The target is a bacterial PadR family transcriptional regulator.

Target sequence: MIRDFFLGFIRIHVLHHAAEHPVYGLSLIEELRRHGYALSPGTLYPILHGLAEAGYLRLEKRVVGGRVRKYYTSTARGRRALAAARTQITELVREVLGPPPQPSSPPLPSRPASRGVRGRRYRRGATRR

Starting binder: MNFFERMFEAFFAEAFEVARRKGSEEAIRELERYYREDKAELDRLIRKLRNAPEEEQESTAMELLEHLMRVASQLLKVMDRLN

Predicted structure:
Amino acid sequence: MIRDFFLGFIRIHVLHHAAEHPVYGLSLIEELRRHGYALSPGTLYPILHGLAEAGYLRLEKRVVGGRVRKYYTSTARGRRALAAARTQITELVREVLGPPPQPSSPPLPSRPASRGVRGRRYRRGATRR
Amino acid sequence: MNFFERMFEAFFAEAFEVARRKGSEEAIRELERYYREDKAELDRLIRKLRNAPEEEQESTAMELLEHLMRVASQLLKVMDRLN
Repeated sequence: MIRDFFLGFIRIHVLHHAAEHPVYGLSLIEELRRHGYALSPGTLYPILHGLAEAGYLRLEKRVVGGRVRKYYTSTARGRRALAAARTQITELVREVLGPPPQPSSPPLPSRPASRGVRGRRYRRGATRR
Repeated sequence: MNFFERMFEAFFAEAFEVARRKGSEEAIRELERYYREDKAELDRLIRKLRNAPEEEQESTAMELLEHLMRVASQLLKVMDRLN
């Protein structure tokens, strides 16, 4: 669980920065360190490769100072994935801001849904249902 | 519990389970210290989100996700040392 979250969030971070400007591994490692955690090249480069292979990034090679450097830029697919992640963040915000579960049942929108469990929420340490 | 609280508790449950299985009292004490510190910051950020104006809600949610990322990185280091 922890590693899957870590790698998943790194992918979103990569897509975010690549959408703003071309990135390469050292600059991204420094950026992630500024957010409070270390990421080794052995972890980062497979993530970049996988994102490029899946079509979320485009690999570019440029000669800088007489050396070949790899840069990644976002694709339309990558930008769409980032937009989808931002929609999920909106849902997370809604979950936090929702009221605690209450005995009253306010009306649902005009299309009635099944009466599944509705945002029953407790602040902390409580059972979620 | 909201998503951030669920993930936070799940992260520490996994890390404590590994430390307990390895019999490392040093790691358990370290994880207990991390839990207290990281929980306080999580709770602060959740309060910040609940008090945030609409235009700051997304950025504050990103702060929460970044905090969970820092917690994940911290716990992975502990767990990796135990293997």

All structures and outcomes described here are model predictions, and none has been tested experimentally.

The binder bearing F11L was predicted to perform like the running best, the starting design. In helix 1, F11 had lain against the target's M1, I2 and F5, whereas the smaller leucine reached only I2. Binder M79 picked up I2, while contacts from M7, M62 and D80 lapsed. The aromatic ring seemed dispensable, but the mutation was not kept.

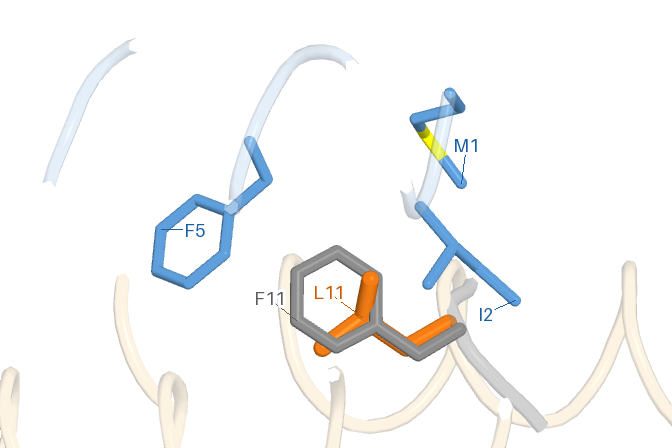
F11L beside target M1, I2 and F5, with the old side chain in gray, the new one in orange and target residues in blue. The close-ups each come from a single predicted structure, whose polar contacts are dashed; some don't hold up in repeat predictions, and the text doesn't count them.

Judged against the running best, D43N conferred no change in predicted binding. Neither aspartate nor asparagine at this helix 2 position held a lasting contact with the target, which probably explains why removing the charge mattered little.

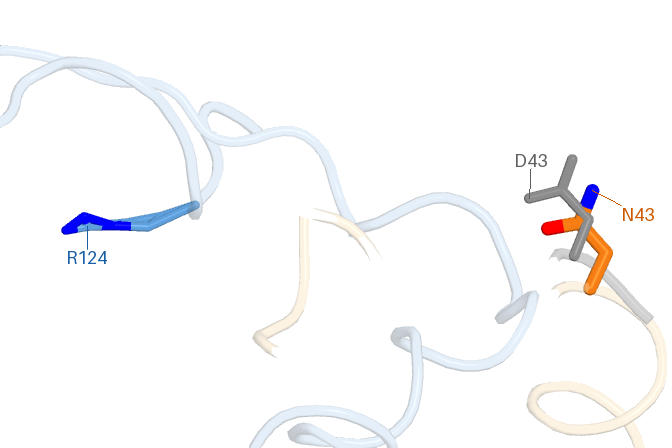
D43N, shown with target R124.

Relative to the running best, M7E made the binder an equivalent one in the model. M7, in helix 1, had rested on the target's M1, which glutamate only grazed. That hydrophobic contact apparently contributed little.

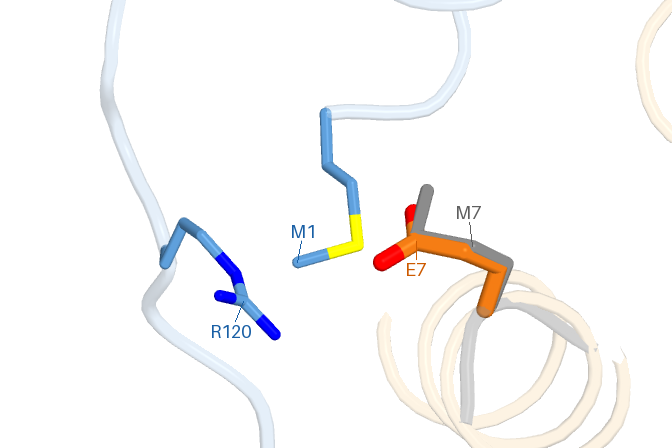
M7E with target M1 and R120, the old binder overlaid on the new pose.

The mutant carrying K39R was expected to bind about as well as the running best. The mutation preserved a positive charge in helix 2, and neither side chain engaged the target consistently.

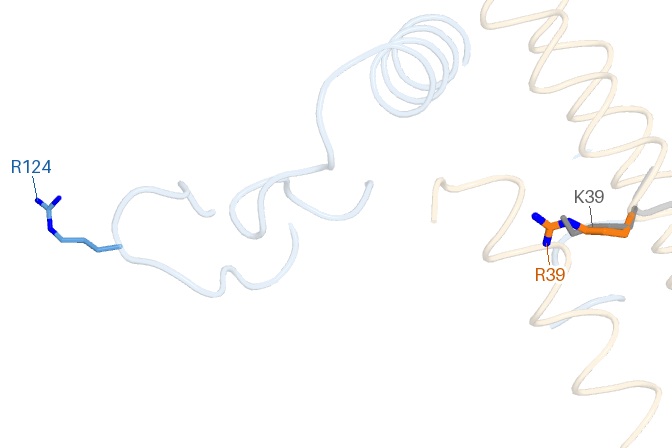
K39R, shown with target R124.

Compared with the running best, S73Q left modelled binding essentially unchanged. Serine in helix 3 had sat against the target's F6. The longer glutamine kept that contact and added hydrogen bonds to the backbone of G36 and A38 in a target loop. These brought no net benefit, perhaps because they merely replaced bonds to water.

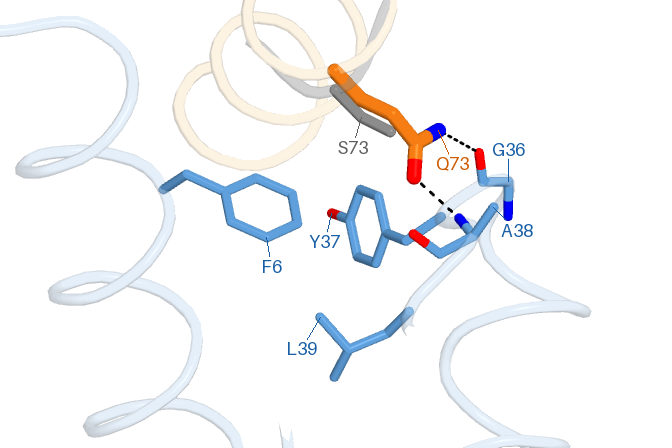
S73Q among target F6, G36, Y37, A38 and L39.

Together, E66N, S73T and L75E gave a binder predicted to be equivalent to the running best. In helix 3, position 66 traded packing on the target's F9 for a hydrogen bond to Y37. Threonine 73 only brushed target F6, and glutamate 75 largely gave up leucine's hold on target I2. Binder M62 and D80 also lost contacts. Either these interactions were minor or the new bond offset their loss.

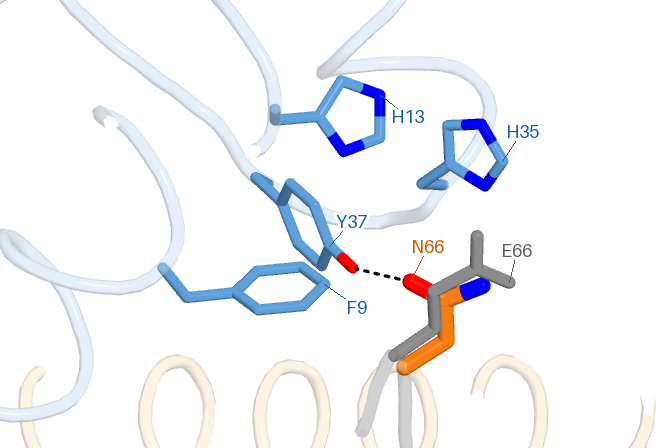
E66N with target F9, H13, H35 and Y37.

The binder bearing D43E matched the running best in the calculations. Lengthening the acidic side chain still produced no persistent target contact, reinforcing the impression that position 43 lay outside the interface.

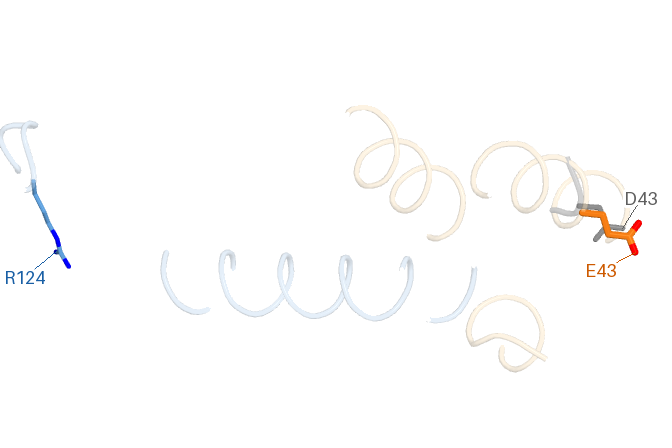
D43E, shown with target R124.

Judged against the running best, R6P, M7L and L65F conferred diminished predicted binding. Proline abolished binder R6's salt bridge to target E95 and its contact with R128. Leucine 7 touched target F5 instead of M1, and phenylalanine 65 kept leucine's partners, F9 and I89. Binder L49 and A61 gained contacts, but N2 and F3 let go of target E95, and F4 of L92. Proline lacks a backbone hydrogen bond donor and may have distorted the start of helix 1, although its effect was not isolated.

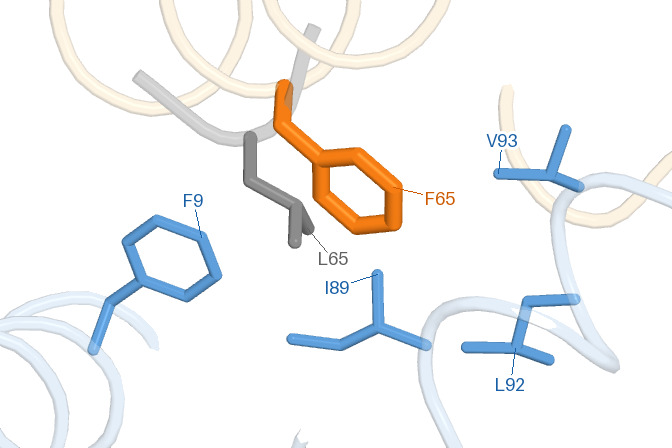
L65F with target F9, I89, L92 and V93.

Relative to the running best, E5R, R6E and E14I made the binder far poorer in the model. Position 5 had no stable target contact before or after. R6E removed the salt bridge and put an acid where it could repel target E95. Isoleucine 14 lay on target M1 and I2 but could not reproduce glutamate's hydrogen bond to the I2 backbone. Binder M7 and L75 lost contacts too, while E66 gained a hydrogen bond to target Y37. Losing two polar anchors in helix 1 was a plausible cause, with each one's share unknown.

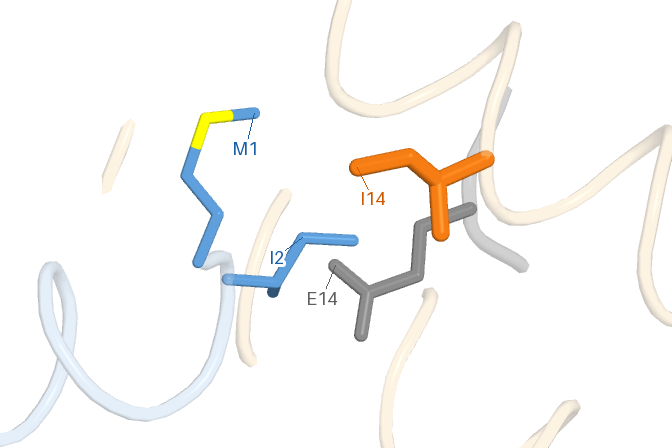
E14I next to target M1 and I2.

The binder bearing M69A was predicted to outperform the running best, and took its place. In helix 3, methionine had reached the target's F6, F9, I10 and Y37. Alanine touched only F9 and Y37, and binder M62 lost its contact with target I89. The gain therefore came with less packing. Methionine may have crowded this aromatic patch, whereas alanine, small and favorable in helices, could let the surfaces settle together.

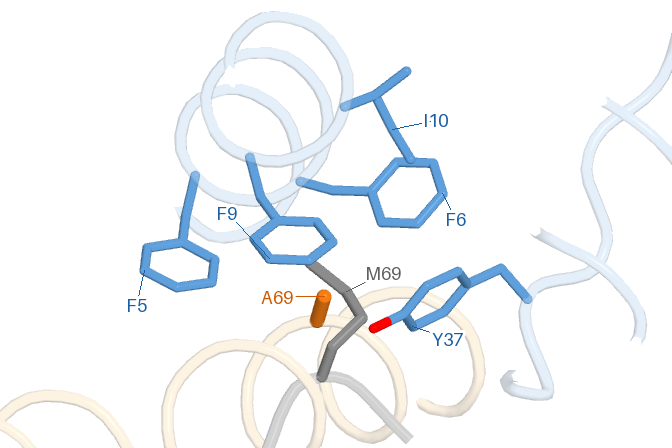
M69A with target F5, F6, F9, I10 and Y37.

Judged against the new running best, which carried M69A, F11L conferred no change in computed binding. Leucine again kept target I2 and relinquished M1 and F5. This time binder E14 leaned on M1 and hydrogen bonded to its backbone, possibly compensating. F11 was retained.

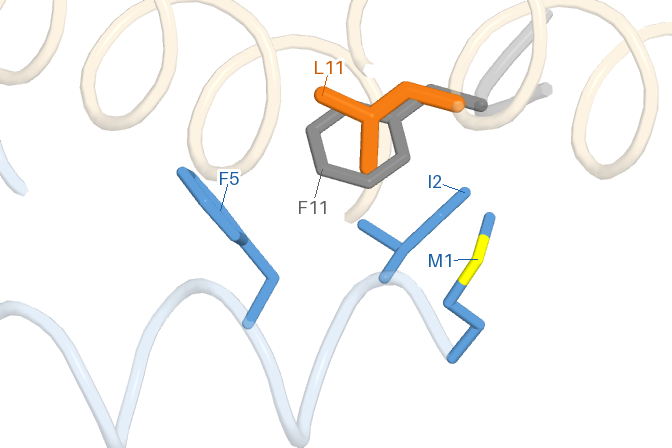
F11L on the M69A background, with target M1, I2 and F5.

Relative to the running best, F4Y, R50M and E58R yielded a poorer predicted binder. Tyrosine 4 preserved the packing on target L92 and V96. Methionine 50, in helix 2, held target L97 but lost V96. In helix 3, reversing the charge at position 58 replaced a salt bridge to target R86 with a hydrogen bond to T90. Repulsion from R86 and thinner coverage of V96 were both reasonable explanations, but the mutant could not separate them or exclude a cost from tyrosine's hydroxyl.

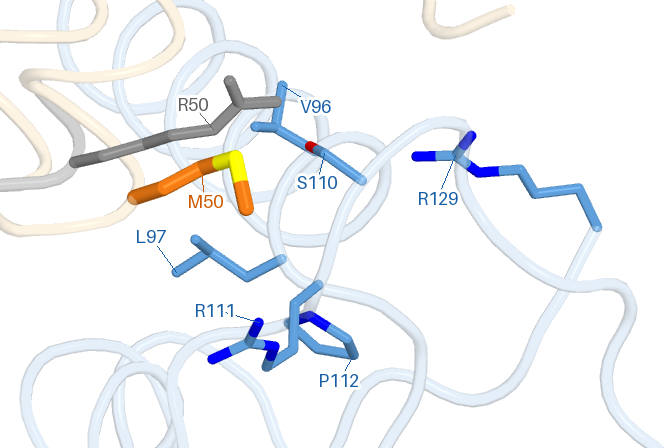
R50M with target residues including V96 and L97.

The mutant carrying R50K was modelled as performing like the running best. Lysine lay across target V96 and L97 as arginine had. This suggested that the long aliphatic stem they share mattered more than arginine's particular head group.

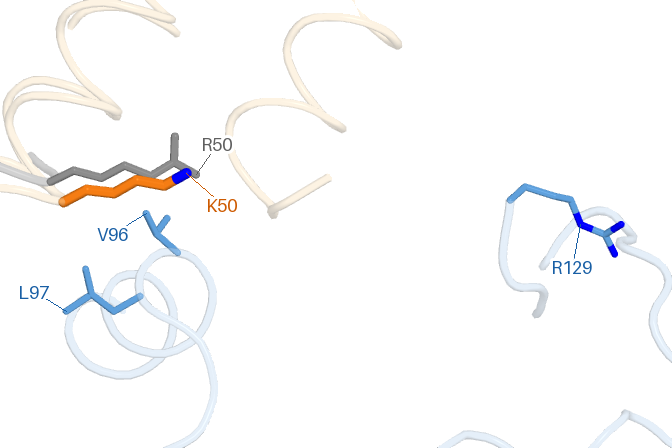
R50K with target V96, L97 and R129.

Against the running best, A72K, S73Y and N83Q greatly diminished predicted binding. Binder A72 and S73 had both presented small side chains to target F6. Lysine 72 extended over I2, F5 and F6, bonding to the I2 backbone, while tyrosine 73 spread over F6, Y37 and A38, bonding to the A38 backbone. Position 83, at the binder's end, remained free. Binder E66 gained target H13, but A10 and L75 lost M1 and I2. Burying a charge and adding bulk may have outweighed the new contacts. Since glutamine had been tolerated at 73, extra length there was unlikely to be the whole cause.

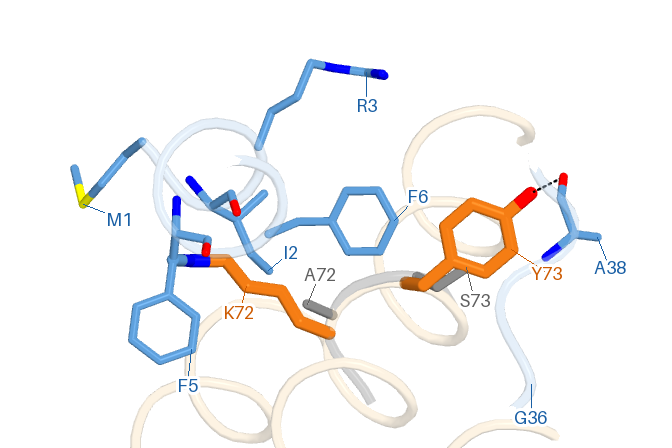
A72K and S73Y with target residues including I2, F5, F6 and A38.

Relative to the running best, A10E made no appreciable difference to expected binding. Like alanine, the glutamate in helix 1 rested against target M1, and binder E14 added a hydrogen bond to that residue's backbone. The site was presumably exposed enough to accept a charge.

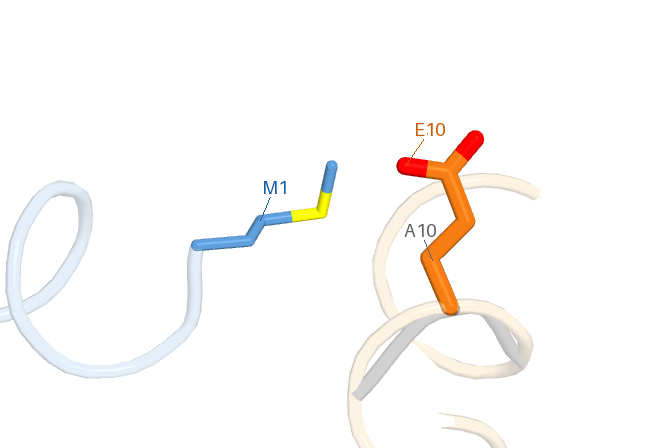
A10E beside target M1.

The binder bearing D80E was computed to be level with the running best. Aspartate, late in helix 3, had formed a salt bridge with target R3, which the longer glutamate scarcely reached. This bridge had also vanished without penalty in earlier mutants, so it appeared to add little.

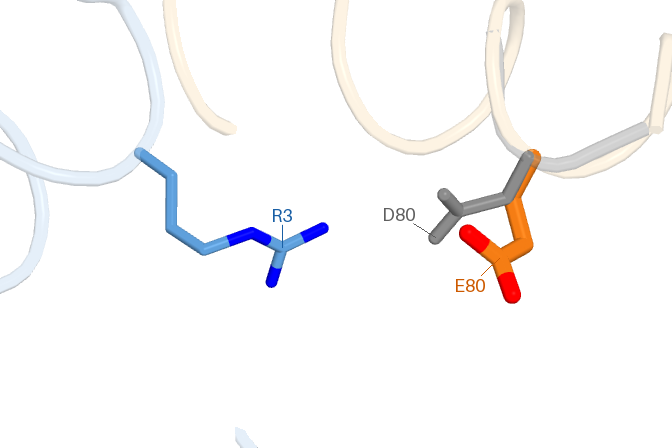
D80E with target R3, the old binder overlaid on the new pose.

Judged against the running best, F3W, M7K and L76M conferred improved predicted binding, and all three were carried forward. Tryptophan 3 preserved phenylalanine's packing on target L92 and its backbone hydrogen bond to E95, and also reached F5. Lysine 7 gave up the contact with target M1 that had already seemed expendable. Methionine 76 kept target I2 and R3 and added F6. Fuller coverage of the two target phenylalanines could explain the gain, though no mutation could be credited individually.

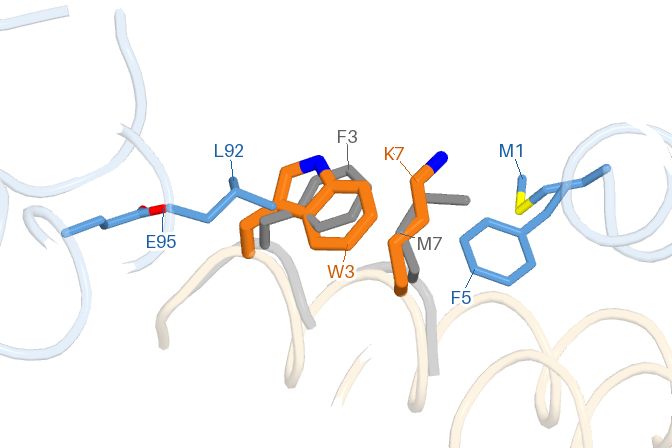
F3W and M7K with target M1, F5, L92 and E95.

That mutant was the best overall, differing from the start by F3W, M7K, M69A and L76M. It was predicted to bind far better than the starting design, with a confidently modelled interface.

Final binder: MNWFERKFEAFFAEAFEVARRKGSEEAIRELERYYREDKAELDRLIRKLRNAPEEEQESTAMELLEHLARVASQLMKVMDRLN

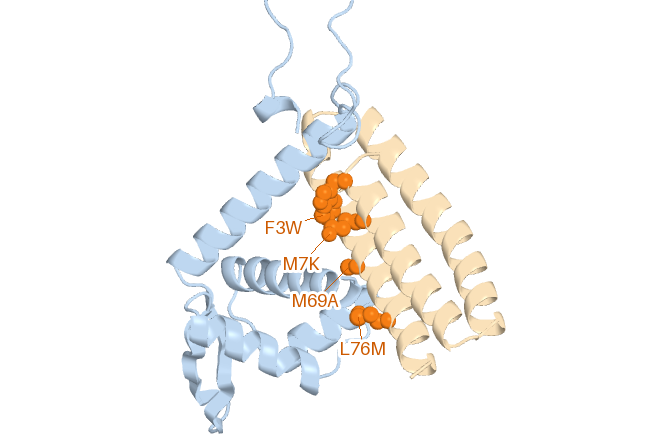
The final complex, with the target in pale blue, the binder in pale orange and side chains that differ from the start as orange spheres.

For this target, the predictions favored hydrophobic coverage of two helical stretches. On the first, binder W3, F11, L65, L68, L75, M76 and M79 covered target I2, F5, F6 and F9, with either phenylalanine or leucine serving at 11. On the second, binder W3, F4, L49 and L65 covered target I89, L92, V93 and V96, while arginine or lysine at 50 spanned V96 and L97. Facing target F6, F9 and Y37, less bulk was preferred: alanine at 69 was the only mutation to improve predicted binding alone, and alanine at 72 with serine, threonine or glutamine at 73 was accommodated.

The predictions also favored keeping binder R6 opposite target E95, E14 at the target I2 backbone and E58 opposite target R86, although that evidence came entirely from combined mutations. Binder positions 7, 10, 39, 43 and 80 were more forgiving. The changes to avoid, with the same caveat, were proline at 6, charge reversal at 6 or 58, a nonpolar residue at 14, and large side chains at both 72 and 73. Added hydrogen bonds did not in themselves improve predicted binding, and close fit against the target's hydrophobic residues appeared to matter more.